Engineer: The target is a DUF5640 domain-containing protein from Mucilaginibacter.

Target sequence: MTRALLLIATVCFLSACTKTDVLDGSIFGKYELRATYGGFSYHYDKFSPGNGSIFQFKSDSTYNRYAGDAIAASGKYHIKITNTEGGVRYGTIAFNTSDYREAFRIKGDTITIGTTVTDGIASEYVKLK

Starting binder: SIRRFYEFHASQSSDRSVRHNYEYYARRRENPGLSPLTGEAAAEERMLYEVYRAEYERRLRAQ

This is the structural model for those sequences.
Amino acid sequence: MTRALLLIATVCFLSACTKTDVLDGSIFGKYELRATYGGFSYHYDKFSPGNGSIFQFKSDSTYNRYAGDAIAASGKYHIKITNTEGGVRYGTIAFNTSDYREAFRIKGDTITIGTTVTDGIASEYVKLK
Amino acid sequence: SIRRFYEFHASQSSDRSVRHNYEYYARRRENPGLSPLTGEAAAEERMLYEVYRAEYERRLRAQ
């Protein structure tokens, strides 16, 4: 009885400590702009694949923004996920030292930054390889 | 620079979208109650206004 309980606890602890668990939907990687929408008179603008407007999230909490092949901007980002429902993660994102937080949503390989609430503009990016 | 990023973004946008963004940021710039941003966020919004105004004017000159 006692030894079986110790073995179960050890097995559970080892299983909990494995490093093979790779999180699905990791946000790290490059994302290319596909749409912007919203504003005072609601507008939807589409962007073709290969357009070169790219946002990259790195695991060290830094980002790059690309204009074609060139890095046009870099900085730090902070994402806070506040709710997850139906395979969609909702939260906020802030950049650099700003205390301004934008709405953030990720669903599969698509992220959305911003919101159309109060006439805002949202930007939708789709993950590249 | 971040300005280069936004200039590239604007260059990829339709004429209608450029006009819409210009009018959006112009309205917020002229009506501070619509955009109570401060610090870096406010500077970024002013830059977006300048970027879309320049692109809009450029397209008007091009026909």

Analyst: All structures and binding effects here come from computation rather than measurement.

Engineer: What does Y24G do in the binder's second helix?

Analyst: The starting binder has no reliable placement on the target, so Y24 has no assignable partners. Predicted affinity decreases. The mutant is also unplaced, leaving no contacts to explain this, though glycine may destabilize the helix.

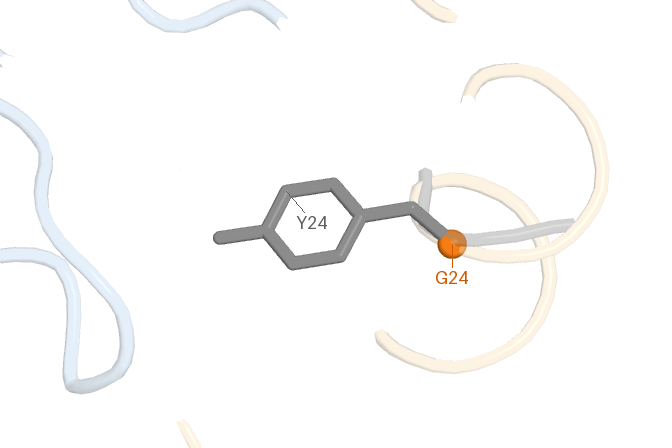
Y24G, with the old binder overlaid on the new pose; close-ups show old side chains gray, new ones orange and target residues blue, though none is near enough here. The close-ups each come from a single predicted structure, whose polar contacts are dashed; only those that persist from model to model count as bonds in the text.

Engineer: What about S14E, in a binder loop?

Analyst: S14 likewise has no defined partners. The substitution is expected to reduce affinity. The binder still finds no definite position, so the cause is unclear.

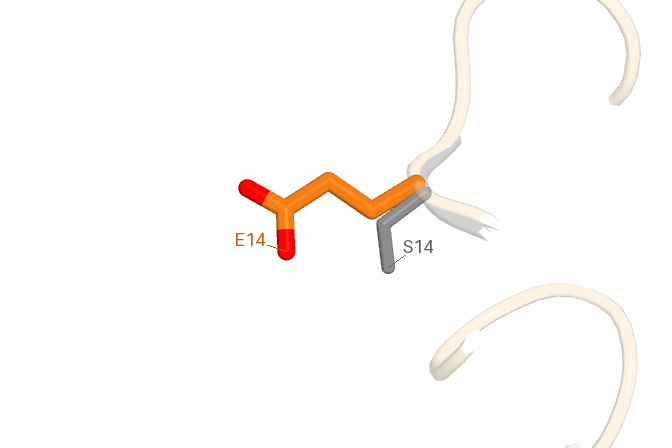
S14E, with the old binder overlaid on the new pose and no target residue within drawing range.

Engineer: And F8L+H9F, in the first helix?

Analyst: Neither original residue has contacts that can be trusted. Predicted affinity decreases for the pair. With the placement still uncertain, neither substitution can be singled out.

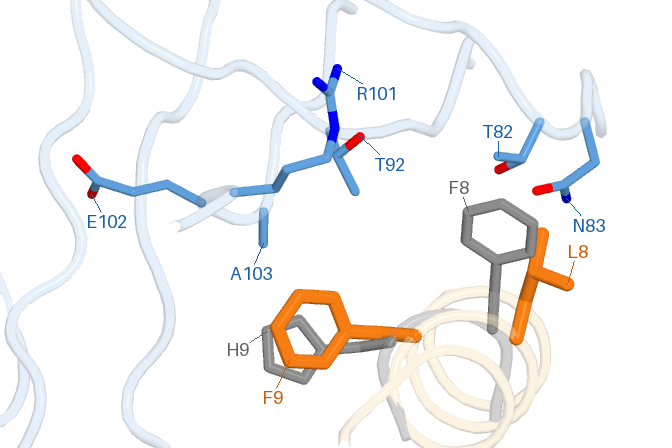
F8L+H9F near target T82, N83, T92, R101, E102 and A103, with the old binder overlaid on the new pose.

Engineer: How does a larger ring fare, with Y24W?

Analyst: Against the starting design and its unplaced Y24, tryptophan is expected to reduce affinity. No dependable pose emerges to show why.

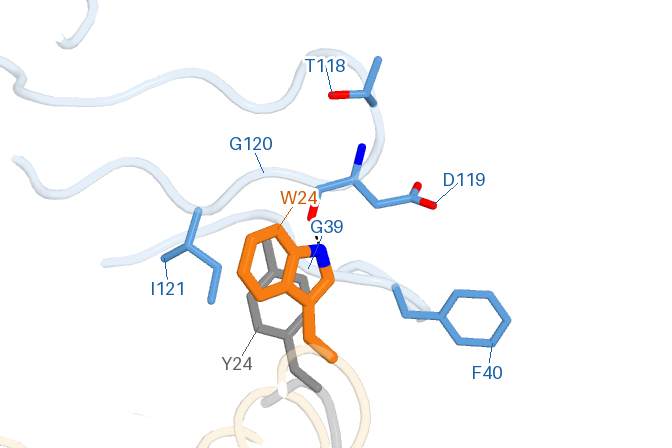
Y24W with target G39, F40, T118, D119, G120 and I121.

Engineer: What happens with R4P+L34G?

Analyst: Binder R4, in the first helix, and L34, in a loop, have no established partners. Predicted affinity decreases, and the starting design remains the running best. The pose stays unresolved; proline might disturb the helix, but its effect is not isolated.

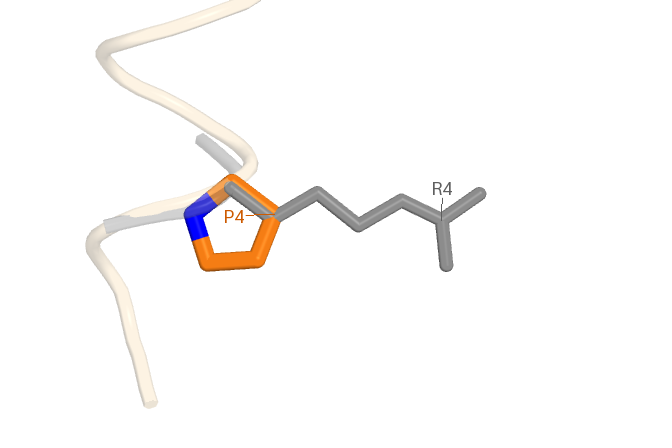
R4P, with the old binder overlaid on the new pose and no target residue close enough to show.

Engineer: What about H9N+R16E?

Analyst: Binder H9 and R16, in the first and second helices, begin without defined contacts. The modelled interface improves, making this mutant the running best. The binder now has a credible pose, with N9 hydrogen bonding to target S53 and E16 resting against target H43. A compact amide may suit the serine hydroxyl, and an acid may suit the histidine better than arginine does, but the credit cannot be divided.

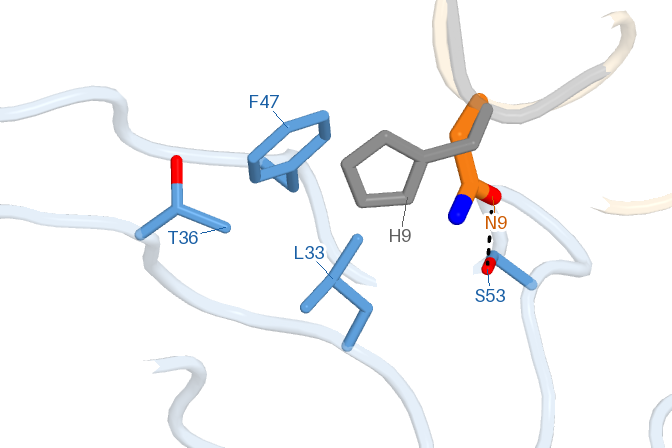
H9N with target L33, T36, F47 and S53.

Engineer: On that background, what does H20Y+E44R do?

Analyst: Binder H20, in the second helix, hydrogen bonds to the target's G38 backbone and touches its H43. E44, in the third helix, has no consistent partner. Predicted affinity increases, and both substitutions carry forward.

Y20 keeps those contacts and adds a hydrogen bond to the target's F40 backbone. R44 lies against target Y100 and forms a salt bridge with E102. Elsewhere, binder F8 meets target G68 and binder E40 bonds to target S98, while binder L37 leaves Y100. Tyrosine's longer reach, the charge reversal beside E102, or both may be responsible.

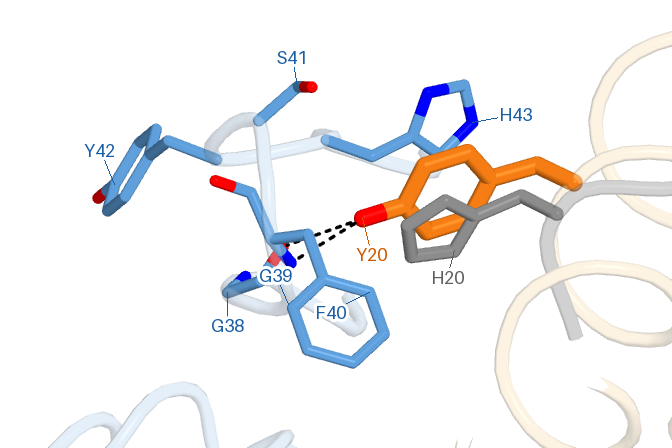
H20Y beside the target loop from G38 to H43.

Engineer: How about Y24L+R27H, in the second helix?

Analyst: Binder Y24 sits against target G39, F40 and I121 and hydrogen bonds to the D119 backbone. Binder R27 also leans on F40. The modelled interface deteriorates sharply, and the binder can no longer be placed reliably. Leucine lacks tyrosine's ring and hydroxyl, a plausible cause, although R27H may contribute.

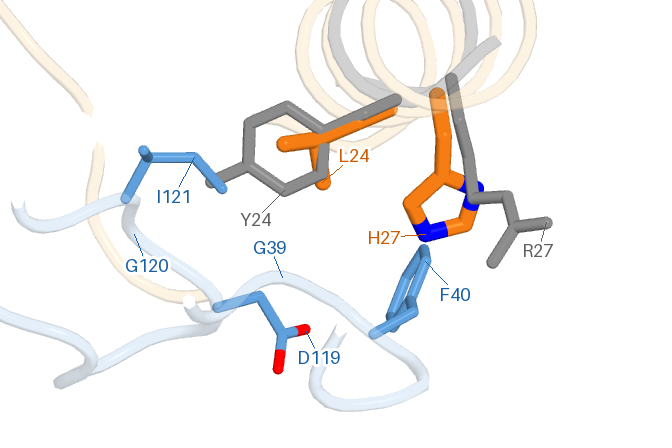
Y24L+R27H with target G39, F40, D119, G120 and I121.

Engineer: What does E16N do alone?

Analyst: Binder E16 touches target H43. Predicted affinity decreases greatly, and the defined pose disappears. Asparagine is shorter and neutral, so glutamate's reach or charge may matter, or its greater tendency to form a helix. The contact alone hardly explains so large an effect.

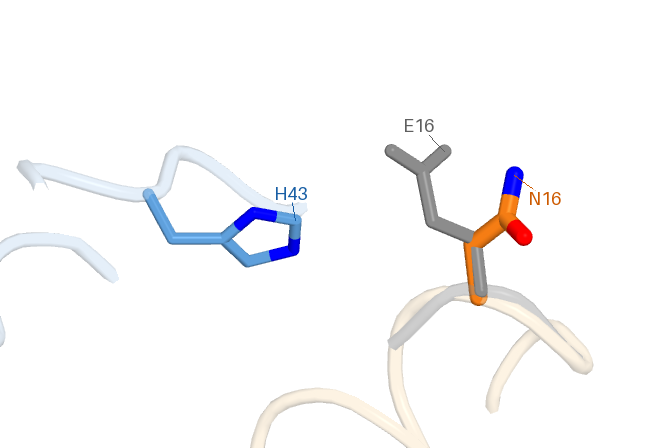
E16N beside target H43.

Engineer: And F8H?

Analyst: Binder F8 lies across target N51, G52, S53, A67 and G68. Histidine is expected to enhance affinity substantially, and this becomes the running best.

H8 stays against S53 and A67 and hydrogen bonds to the N51 backbone. Binder F5 trades target Y66 for S53, while binder Q12 and S17 gain contact with target N51 and D45, respectively. This patch of small and polar residues probably prefers a ring that can also hydrogen bond.

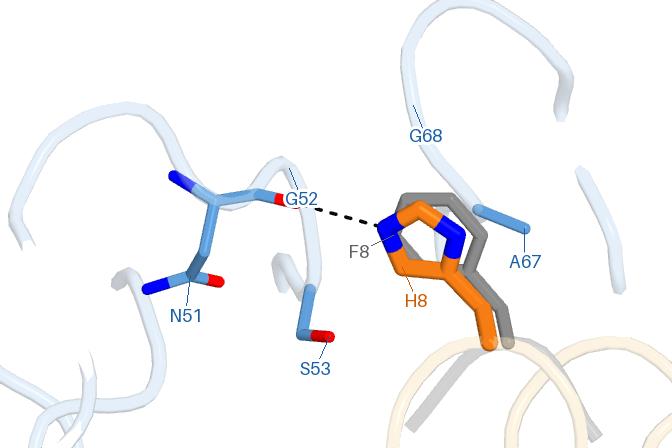
F8H with target N51, G52, S53, A67 and G68.

Engineer: What follows from S17A+A41I?

Analyst: Binder S17, in the second helix, hydrogen bonds to target D45, and A41, in the third, touches target Y100. The modelled interface deteriorates. Both new residues keep those neighbours, but alanine cannot make the hydrogen bond. Binder F5 also loses target Y125, N9 loses target L33, and Y20 loses a bond to the target's S41 backbone. The missing hydroxyl or isoleucine's bulk may shift the binder.

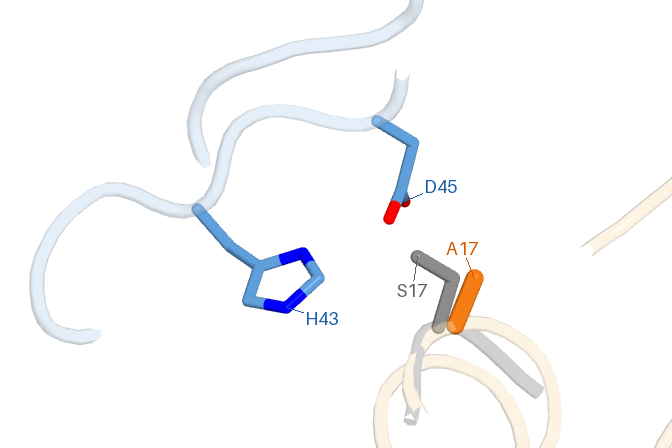
S17A with target H43 and D45.

Engineer: What about R27F+E40L?

Analyst: Binder R27 rests on target F40, and E40, in the third helix, hydrogen bonds to target S98. Predicted affinity decreases. F27 and L40 touch the same partners, but the hydrogen bond is gone. That loss may be the cost, even though binder R44 no longer sits near the like charge of target R65.

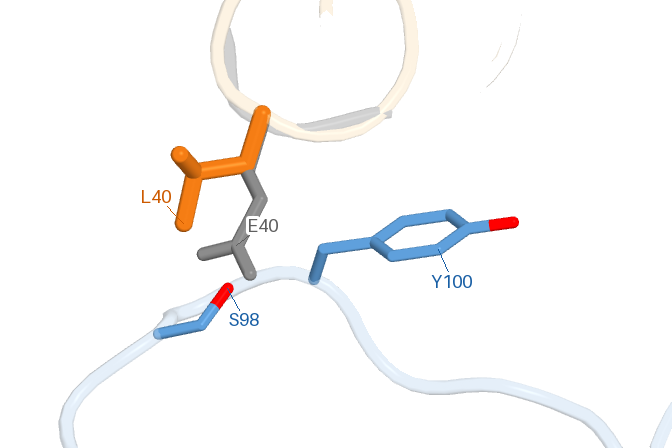
E40L with target S98 and Y100.

Engineer: How does I2W+R28G compare?

Analyst: Binder I2, in the first helix, contacts target R65, and R28, in the second, contacts target F40. This mutant is expected to reduce affinity. W2 hydrogen bonds to target Y63 and touches R65 and F95, and binder R44 regains target Y100. However, G28 holds nothing steadily, binder F5 loses target Y125, and E40 loses its bond to S98. Those losses, or glycine loosening the helix, may outweigh the gains.

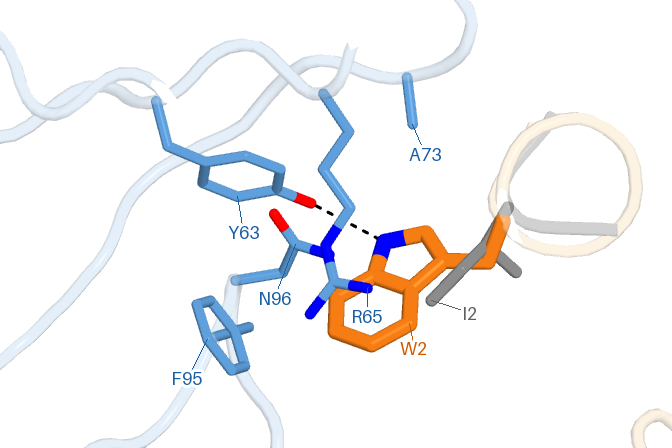
I2W with target Y63, R65, A73, F95 and N96.

Engineer: And F5E, in the first helix?

Analyst: Binder F5 nestles among target S53, R65 and Y125. Predicted affinity decreases steeply, with no trustworthy pose remaining. Although glutamate could in principle pair with R65, this site seems to need a broad nonpolar face against the arginine and tyrosine.

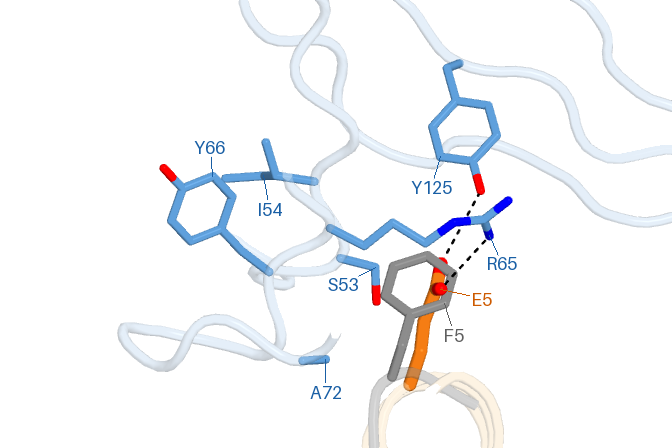
F5E with target S53, I54, R65, Y66, A72 and Y125.

Engineer: What does H8S+N9W do?

Analyst: Binder H8 bonds to the target's N51 backbone and touches S53 and A67, while N9 bonds to target S53 and touches L33. The modelled interface deteriorates. The binder adopts a different pose, with S8 lacking a stable partner and W9 against target F40. Losing the polar anchors, or accommodating tryptophan, probably undoes the earlier fit.

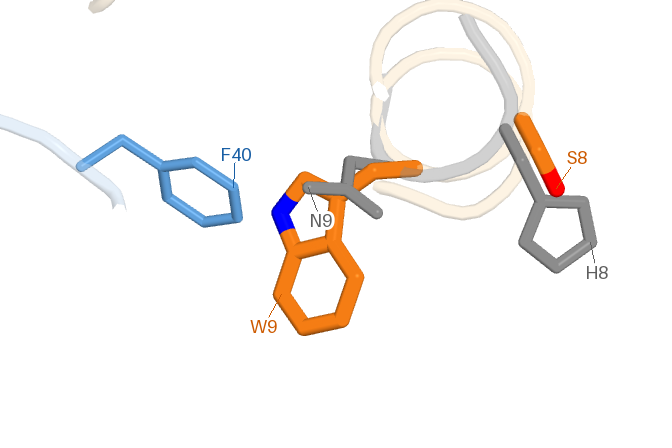
H8S+N9W with target F40, the old binder overlaid on the new pose.

Engineer: And R27I+E40D?

Analyst: Binder R27 contacts target F40, and E40 bonds to target S98. Predicted affinity is essentially unchanged, so the running best stands. I27 still meets F40, and D40 preserves the hydrogen bond but approaches the negative target D99. Binder R44 gains target Y100 and leaves R65. These changes may cancel, and the contrast with R27F+E40L suggests that the S98 bond is useful.

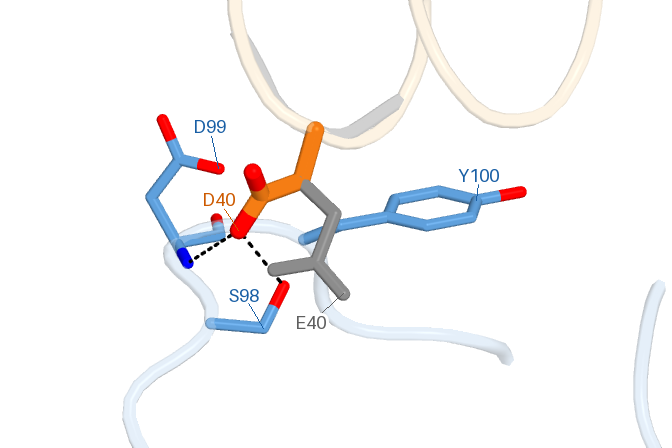
E40D with target S98, D99 and Y100.

Engineer: Which design is best overall?

Analyst: The one carrying F8H+H9N+R16E+H20Y+E44R. Its interface is confidently modelled, and its predicted affinity is far above that of the start.

Final binder: SIRRFYEHNASQSSDESVRYNYEYYARRRENPGLSPLTGEAAARERMLYEVYRAEYERRLRAQ

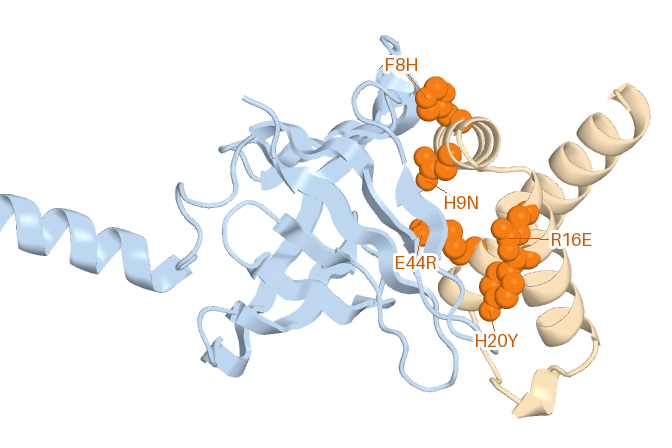
The final complex, with the target pale blue, the binder pale orange and side chains that differ from the start as orange spheres.

Engineer: What does this target want from a binder?

Analyst: On the binder's first helix, the predictions favor aromatic F5 against target R65 and Y125, with polar H8 and N9 bonding to the target's N51 backbone and S53. On the second, they favor glutamate at 16, although it has no steady contact in the final model, and a hydroxyl at 17 for target D45. Tyrosines at 20 and 24 bond to the backbone of target loops, while R27 and R28 cover target F40; isoleucine appears tolerated at 27. On the third, they favor an acid at 40 for target S98 and arginine at 44 for target E102.

The clearest things to avoid are glutamate at 5 and asparagine at 16. Paired substitutions, where blame is less certain, also argue against giving up Y24, removing hydrogen-bonding groups, adding bulk at 9 or 41, and putting glycine or proline into the helices.